# Editing a minibinder against ZapA

A phenylalanine on an exposed strand of ZapA, a cell division protein from Clostridia, lay where two parts of a 79-residue minibinder converged. A binder strand paired with the target's strand, a binder helix ran alongside, and both laid side chains against the aromatic ring.

Target sequence: MSKNKIKVKVCGTEFNILSEDNEEYTQKIASVVDRKMKQTLETNPRVSISNIAILTALEFCDLSKKFADQTENMKNQLNEYLEKAQKAREEADDARKETEKLRSEIETLRQRLADKDSKKSHETSEPLSAPVRRSSRRGKRLITTESREEAAEDIMSFFGNSADDTAENSSDDNA

Starting design: MSEENFKASIEIEETDDGFDVIITRPSGLSEGQRIANLAFALAYAVGYKQLSSDEERQKLAQEFRDIGVEKALEILKNQ

Modelled complex:
Amino acid sequence: MSKNKIKVKVCGTEFNILSEDNEEYTQKIASVVDRKMKQTLETNPRVSISNIAILTALEFCDLSKKFADQTENMKNQLNEYLEKAQKAREEADDARKETEKLRSEIETLRQRLADKDSKKSHETSEPLSAPVRRSSRRGKRLITTESREEAAEDIMSFFGNSADDTAENSSDDNA
Amino acid sequence: MSEENFKASIEIEETDDGFDVIITRPSGLSEGQRIANLAFALAYAVGYKQLSSDEERQKLAQEFRDIGVEKALEILKNQ
């Protein structure tokens, strides 16, 4: 890549800068350096121009370090944000998988209830009777439909042998 | 191996047409590093031009090299 040759003047000294930078950028930076060196000379009037050049170089190297530190801090903040986003994504995926698992379980339980109701329809035609609220309602009012179906089965188990109680409790619990 | 990826220099050449400051930079410098590099080169060129002896110029060049190495090491530690 070719270098641009740009004439600049800094502290009364004219020279050409050969770099990849364009003229506007180079002249702007040369102006900044000129002002800074002149300020340093005014503050330190007995210091030689070569020592002023060294002091100016140290200041701009320190500035470069500060920019590098700032860039690293921003990089670290970005990485923290990306980690938080990844964790949130993983938690969402876990919740989605759990929801799918629960939906599968609900469908299985609904099929089992449909099969039991089919058998009970052959034996009795009675729909829901008054519910037995105390034991079957352990899951509280905040419990989902799935939990309520589970509680109904628990009542059947509570009253005795699950096979016999299931038949009787279905008759009674069809409330 | 690193020599292929990093070429950095500030060279001063006195020609019939004037006083040339030749800046070569490694790739991947941040904007702040590019600004500091250019300002460093400008400060070096002013100091160099104001000196009259080769002895003084060599001393200045060594001081600028020492500054540049020390700051580069500090920057690398923070990456």
């Amino acid at each position: 890549m070719s270098k641009n040759k740009i004439k600049v003047k800094v502290c009364g000294t004219e020279f050409n800068i050969l770099s990849e930078d364009n003229e506007e950028y180079t002249q702007k930076i040369a102006s900044v350096v000129d002002r800074k060196m002149k300020q340093t000379l005014e503050t330190n009037p007995r210091v030689s121009i070569s020592n002023i050049a060294i002091l100016t170089a140290l200041e701009f190297c320190d500035l470069s370090k500060k920019f590098a530190d700032q860039t690293e801090n921003m990089k670290n903040q970005l990485n923290e944000y990306l980690e938080k986003a990844q964790k949130a994504r993983e938690e969402a995926d876990d919740a989605r998988k759990e929801t799918e698992k629960l939906r599968s379980e609900i469908e299985t339980l609904r099929q089992r209830l449909a099969d039991k109701d089919s058998k009970k329809s052959h034996e009795t035609s009675e729909p829901l009777s008054a519910p037995v609220r105390r034991s079957s309602r352990r899951g509280k009012r905040l419990i989902t439909t799935e939990s309520r179906e589970e509680a109904a089965e628990d009542i059947m188990s509570f009253f005795g042998n699950s096979a016999d109680d299931t038949a009787e409790n279905s008759s009674d619990d069809n409330a | 191996m690193s020599e292929e990826n990093f070429k950095a220099s500030i060279e001063i050449e006195e020609t019939d047409d004037g006083f040339d400051v030749i800046i070569t930079r490694p790739s991947g410098l941040s904007e702040g590093q590019r600004i500091a590099n250019l300002a460093f080169a400008l400060a070096y060129a002013v100091g160099y031009k104001q000196l009259s002896s080769d002895e003084e110029r060599q001393k200045l060049a060594q001081e600028f090299r020492d500054i540049g190495v020390e700051k580069a090491l500090e920057i690398l530690k923070n990456q």

Every structure here, and every gain, loss or tie, was computed rather than measured.

The phenylalanine was target Phe15, touched by binder Phe19, Val21, Leu42, Ala45 and Val46. The binder's second strand made backbone hydrogen bonds with target Asn16 and Leu18. Its first helix covered a largely hydrophobic surface including target Ile29, Val33, Met37 and Phe60, and its second helix followed the target from Ala53 to Cys61. Each variant was made from, and compared with, the working design, meaning the best one up to that point. Edits always refer to the binder.

## 1. Lys71Tyr

Lys71Tyr gave a better predicted binder and entered the working design. In the second helix, the lysine had rested against target Cys61. The tyrosine kept that contact and reached target Ser64, both packing against it and forming a hydrogen bond. A broad ring tipped with a hydroxyl probably suited this partly polar patch better than a flexible, charged chain.

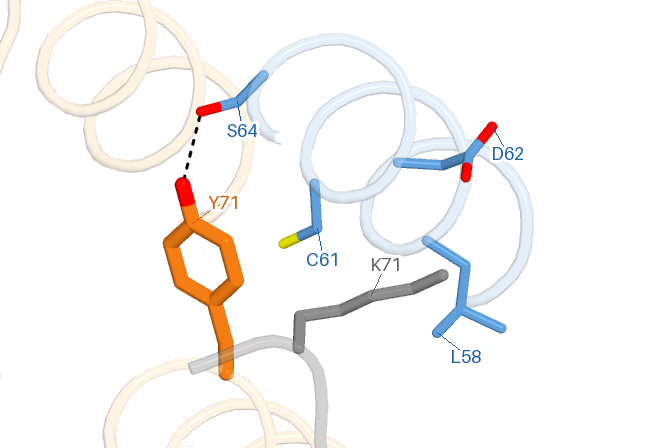
Lys71Tyr beside target Cys61 and Ser64, with the old side chain in gray, the new one in orange and target residues in blue. Each close-up shows one of several predicted models, with close polar atoms joined by dashes; only those that persist from model to model count as bonds in the text.

## 2. Ile23Leu + Gly32Glu + Ala43Ile

Ile23Leu + Gly32Glu + Ala43Ile was neither a better nor a poorer predicted binder, and was not kept. On the strand, Leu23 preserved the backbone bonds to target Lys3 and Leu18. In the first helix, Glu32 found no lasting partner, whereas Ile43 added target Val33, Met37 and Phe60 to the alanine's contacts with Ala53 and Thr56. Binder Gln50 lost a hydrogen bond to the backbone of target Cys11. The wider packing brought no net benefit in this combination.

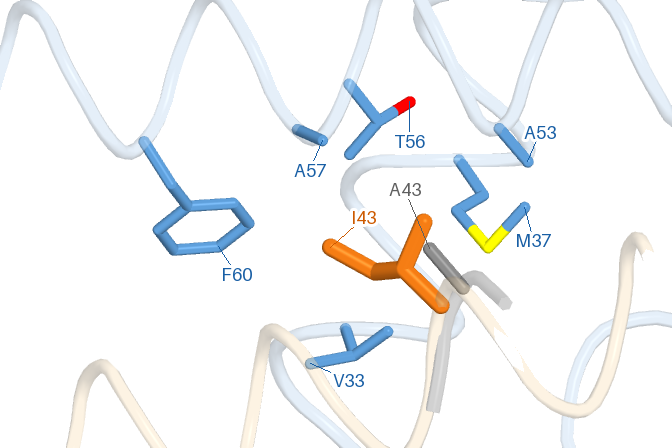
Ala43Ile among target Val33, Met37, Ala53, Thr56 and Phe60.

## 3. Gly32Glu

Taken alone, Gly32Glu left predicted binding about level, so the working design stood. The glycine had only grazed target Ser64. This time the glutamate lay against target Ser64 and Phe67, with hydrogen bonds to Ser64 and Thr71. Exposed polar contacts compete with water, which may be why they added so little.

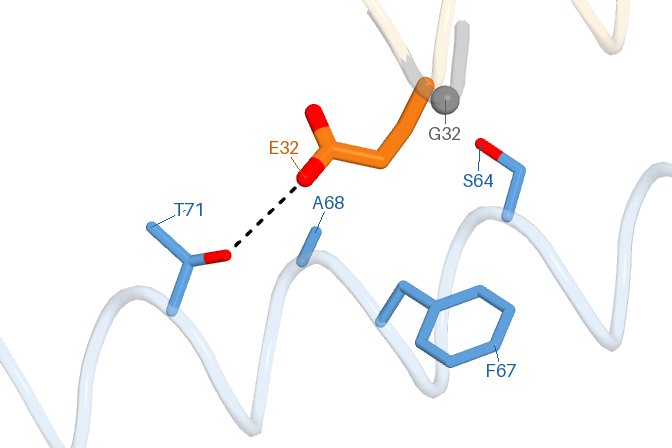
Gly32Glu near target Ser64, Phe67 and Thr71.

## 4. Ala36Leu + Leu38Asn

Ala36Leu + Leu38Asn produced a comparable predicted binder and was set aside. Both edits sat in the first helix. Leu36 reached target Phe60 and Cys61, where alanine had made little contact. Asn38 gave up the leucine's packing on target Tyr25, but stayed against Ile29 and hydrogen-bonded to Asp21. A gain may have offset a loss, or both edits may have mattered little.

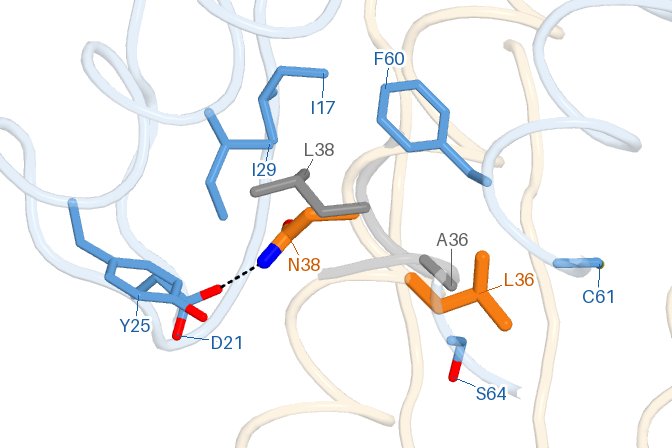
Ala36Leu + Leu38Asn with target Asp21, Tyr25, Ile29, Phe60 and Cys61.

## 5. Leu42Ile + Val46Tyr

With Leu42Ile + Val46Tyr, the design became a poorer predicted binder, and both edits were dropped. From the first helix, Leu42 had spanned target Phe15, Ile17, Ile29, Ala30 and Val33, but isoleucine met only Val10 and Phe15. Tyr46 traded the valine's packing on target Val10 for hydrogen bonds to that residue's backbone and to Thr13, while binder Phe19 came off target Phe15. The new bonds apparently could not repay the lost hydrophobic contact, though neither edit was tested alone.

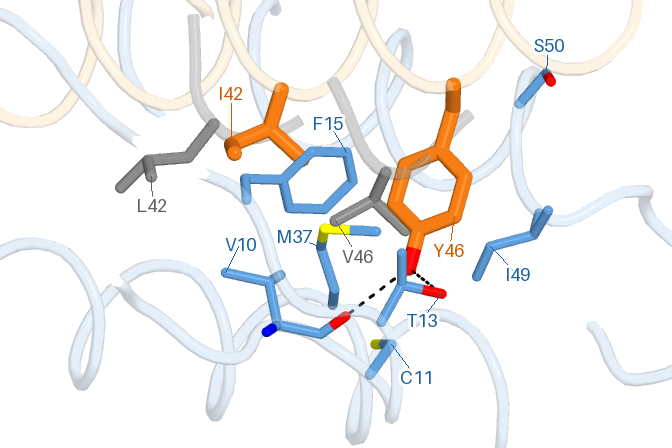
Leu42Ile + Val46Tyr with target Val10, Thr13, Phe15, Met37 and Ile49.

## 6. Ala36Tyr

Ala36Tyr made no appreciable difference to predicted binding and was not adopted. The ring covered target Phe60, Cys61 and Ser64, a surface the alanine had scarcely reached. Elsewhere, binder Leu51 gained contact with target Ser50, and binder Ala43 lost contact with target Ala53. Covering this patch was not enough by itself.

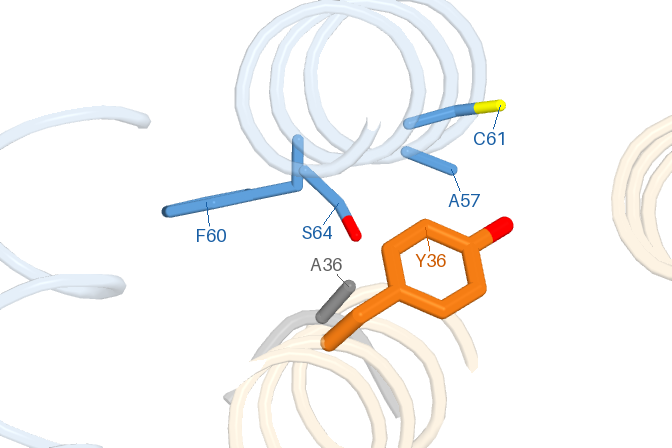
Ala36Tyr beside target Ala57, Phe60, Cys61 and Ser64.

## 7. Val21Ser + Gly32Ser + Ala39Met

Val21Ser + Gly32Ser + Ala39Met was a far poorer predicted binder and was discarded. It could not be placed reliably on the target, so its contacts were unknown. Previously, Val21 had sat in the paired strand against target Phe15 and Ile17, and Ala39 had faced target Phe60. Serine at 21 may have removed a hydrophobic anchor, or methionine may have crowded the helix interface, but the three edits could not be separated.

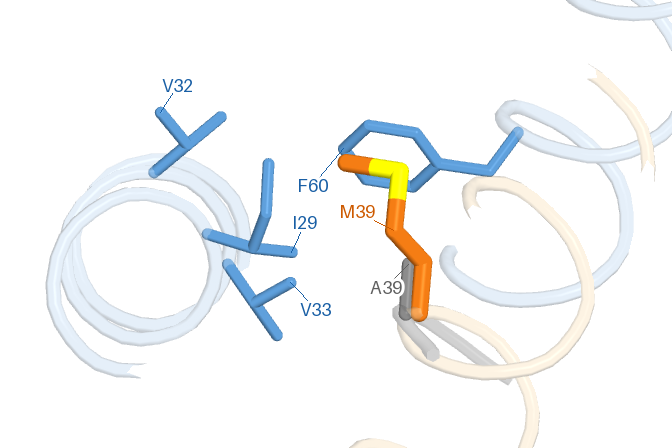
Ala39Met, laid onto the earlier design's pose, near target Ile29, Val32, Val33 and Phe60.

## 8. Leu38Ser

Leu38Ser yielded a poorer predicted binder, so leucine stayed. It had packed against target Tyr25 and Ile29, whereas serine only skimmed those residues and Asp21. Binder Ile23 also lost contact with target Ser19. Since asparagine had been tolerated here in variant 4, albeit beside another edit, the problem was plausibly serine's short reach more than its polarity.

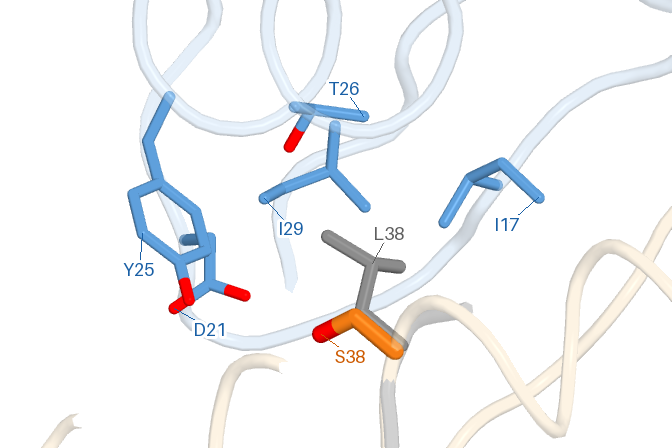
Leu38Ser near target Ile17, Asp21, Tyr25 and Ile29.

## 9. Ala45Thr

Ala45Thr came out as a poorer predicted binder and was not retained. Either side chain touched target Phe15 from the first helix, but with threonine present, binder Phe19 no longer did. The branched side chain may have disturbed the fit around the ring, and threonine is also less suited to a helix than alanine.

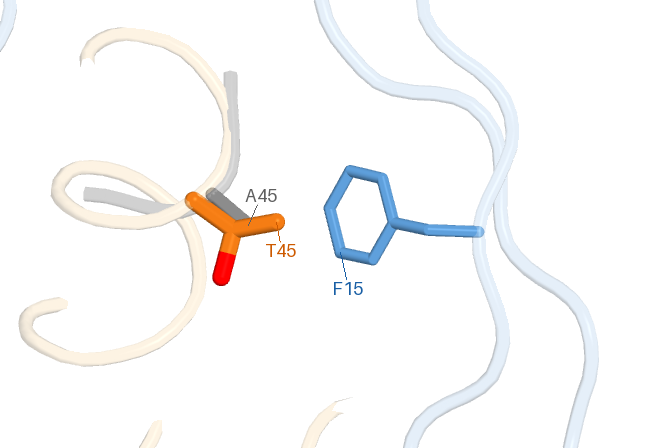
Ala45Thr next to target Phe15.

## 10. Ile22Met + Val46Ile + Glu74Thr

Ile22Met + Val46Ile + Glu74Thr resulted in a much poorer predicted binder and went no further. Met22 still lay on target Lys3 and Leu18, Ile46 kept the valine's partners, and Thr74 settled against target Lys65. The losses were nearby: binder Leu42 left target Phe15, and binder Gln50 lost its hydrogen bonds to target Cys11 and Thr13. Extra bulk at 46 could have displaced these helix neighbours, although that edit was not isolated.

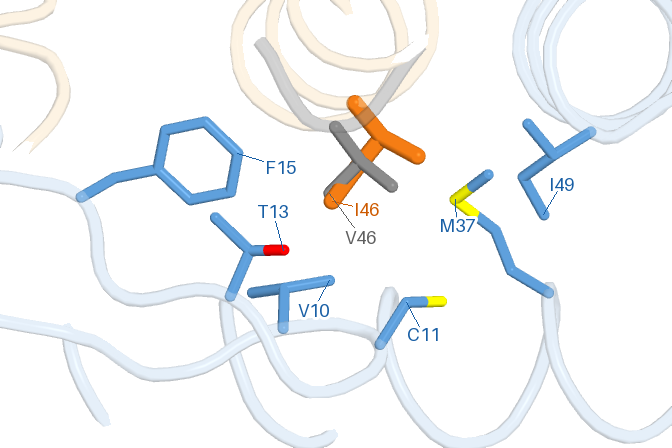
Val46Ile among target Val10, Thr13, Phe15, Met37 and Ile49.

## 11. Leu60Met

Leu60Met made a poorer predicted binder, leaving the working design unchanged. In the second helix, leucine had bridged target Ser50 and Ile54, while methionine touched only Ser50. The branched leucine probably fitted the hydrophobic side chain of target Ile54 better than the linear, more mobile methionine.

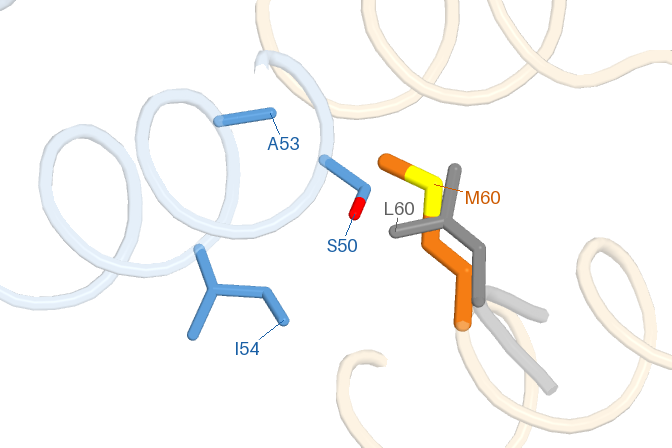
Leu60Met beside target Ser50, Ala53 and Ile54.

## 12. Ile23Leu + Ala36Tyr + Ala43Ile

Ile23Leu + Ala36Tyr + Ala43Ile was a better predicted binder, and all three edits were carried forward. Leu23 maintained the strand pairing, and Tyr36 covered target Phe60, Cys61 and Ser64. Ile43 extended beyond the alanine's contacts to target Val33, Met37, Ala57 and Phe60. Binder Leu38, Leu51 and Ile67 also picked up target Ile17, Ser50 and Ala57, respectively.

Each edit had already appeared in a neutral variant, so the benefit seemed to lie in the combination, perhaps because Tyr36 and Ile43 packed around target Phe60 together. The bond from binder Gln50 to target Cys11 disappeared here too, suggesting it was dispensable.

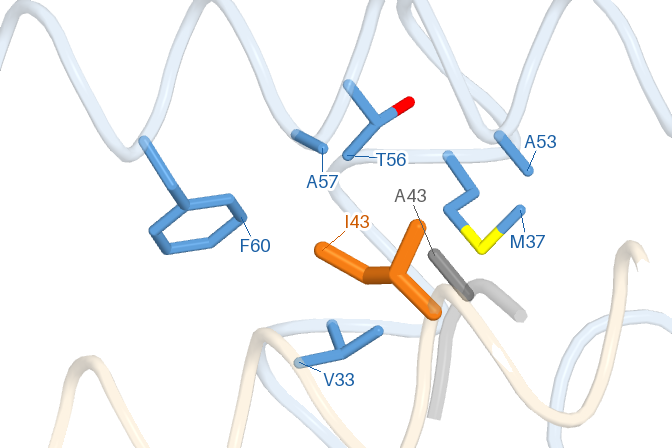
Ala43Ile with target Val33, Met37, Ala53, Thr56, Ala57 and Phe60.

## 13. Ser9Lys + Gln50Ser

Ser9Lys + Gln50Ser led to a better predicted binder, which became the working design. Position 9, on the first strand, had no persistent target contact before or after. At the end of the first helix, the new serine stayed against target Ile49 and exchanged the glutamine's hydrogen bond to target Thr13 for one to the backbone of target Ser50. Farther off, binder Glu70 formed a salt bridge with target Lys65. Either new interaction might have helped, and an indirect effect of binder Lys9 could not be excluded.

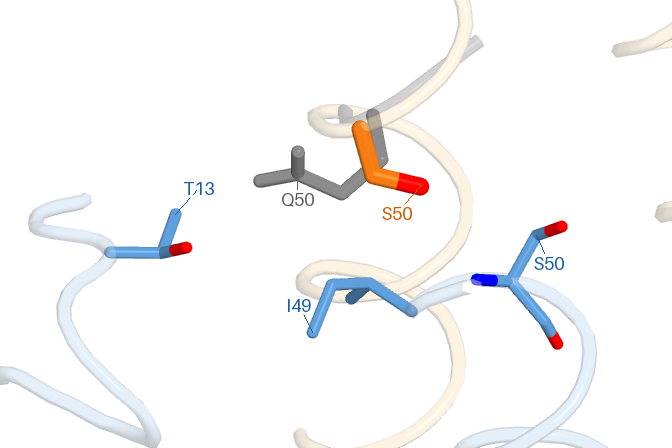
Gln50Ser near target Thr13, Ile49 and Ser50.

## 14. Asp20Ala + Ile43Ala + Lys49Gln

Asp20Ala + Ile43Ala + Lys49Gln left a poorer predicted binder and was rejected. Removing Asp20 cost a salt bridge to target Lys5 and a hydrogen bond to Asn16. Alanine at 43 only brushed the hydrophobic patch that isoleucine had filled. Gln49 still touched target Thr13, but the bridge from binder Glu70 to target Lys65 was gone. Both polar and hydrophobic losses could have contributed.

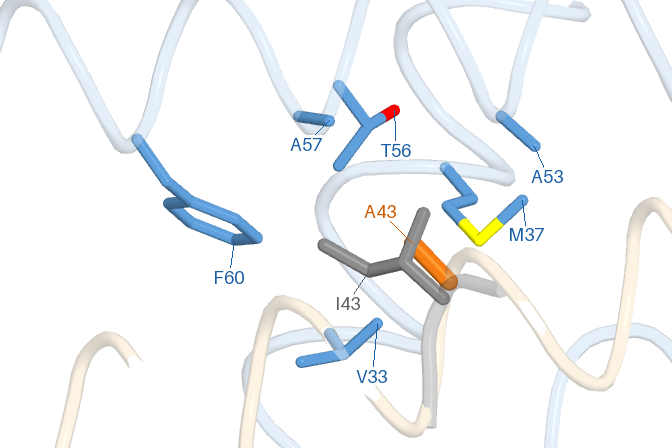
Ile43Ala facing target Val33, Met37, Ala53 and Phe60.

## 15. Ala41Met + Leu51Tyr + Glu63Lys

Ala41Met + Leu51Tyr + Glu63Lys gave a far poorer predicted binder, and none of the edits was kept. Met41 reached target Ile17, which binder Leu38 no longer touched. In the loop between the helices, Tyr51 added a hydrogen bond to target Ser50, and Lys63 lay against target Ile54 as the glutamate had. These modest contact changes did not explain so large a decline.

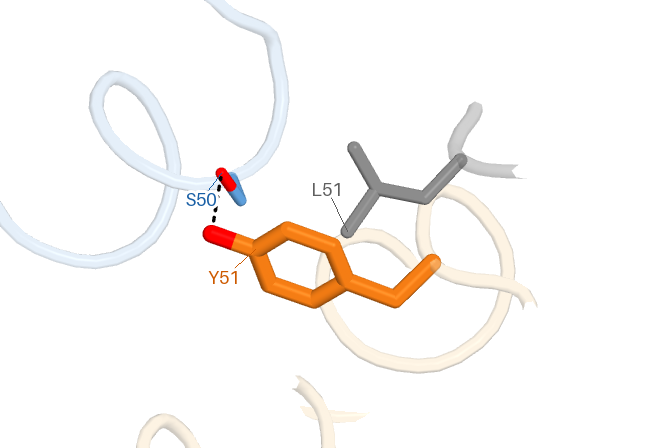
Leu51Tyr beside target Ser50.

## 16. Phe19Leu + Gly32Glu

Phe19Leu + Gly32Glu was about as good a predicted binder as the working design, which stayed in place. Leu19 retained both the packing on target Phe15 and the backbone pairing with Asn16, suggesting that an aromatic ring was not essential there. Glu32 hydrogen-bonded to target Ser64, and binder Lys49 and Tyr71 gained bonds to the target backbone at Glu14 and Cys61. As in variant 3, added hydrogen bonds brought no clear advantage.

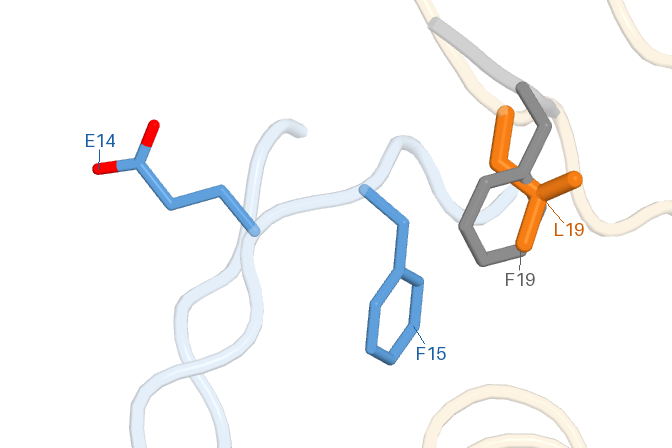
Phe19Leu next to target Glu14 and Phe15.

## The final design

Variant 13 was the best overall, a far better predicted binder than the starting design, with a confidently modelled interface. It carried Ser9Lys + Ile23Leu + Ala36Tyr + Ala43Ile + Gln50Ser + Lys71Tyr.

Final sequence: MSEENFKAKIEIEETDDGFDVILTRPSGLSEGQRIYNLAFALIYAVGYKSLSSDEERQKLAQEFRDIGVEYALEILKNQ

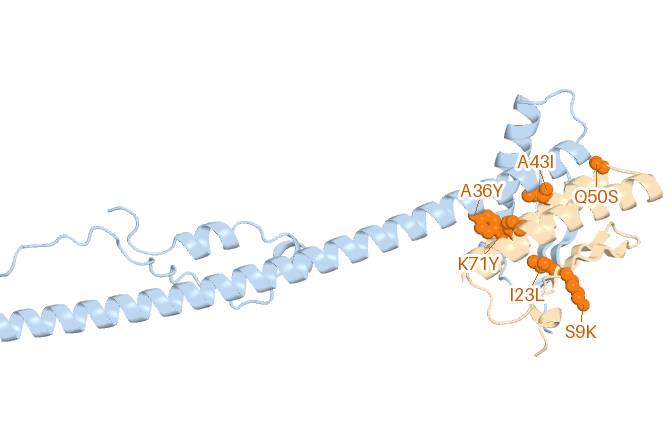
The whole final complex, with the target in pale blue, the binder in pale orange and side chains that differ from the start as orange spheres.

## What ZapA wants from a binder

The predictions favored a binder strand paired with target Asn16 and Leu18, beside a close hydrophobic fit around target Phe15. On the binder, that meant phenylalanine or leucine at 19, valine at 21 and 46, leucine at 42 and a small alanine at 45. Binder Asp20, Arg25 and Arg34 bordered this core with salt bridges.

Along the helices, the predictions favored isoleucine at 43 together with tyrosine at 36, a side chain at 38 long enough to reach target Ile29, and leucine at 60 against target Ile54. Tyrosine at 71, beside target Cys61 and Ser64, was the only edit that helped when tried alone, while serine at 50 was favored in company with lysine at 9.

They disfavored serine at 38, threonine at 45 and methionine at 60, as well as the combinations that enlarged position 46, made position 21 polar, or changed 41, 51 and 63 together. Glutamate at 32 offered no evident gain. Every variant that lost a contact with target Phe15 was a poorer predicted binder, so the predictions favored preserving that cluster while extending the packing along the target's helices.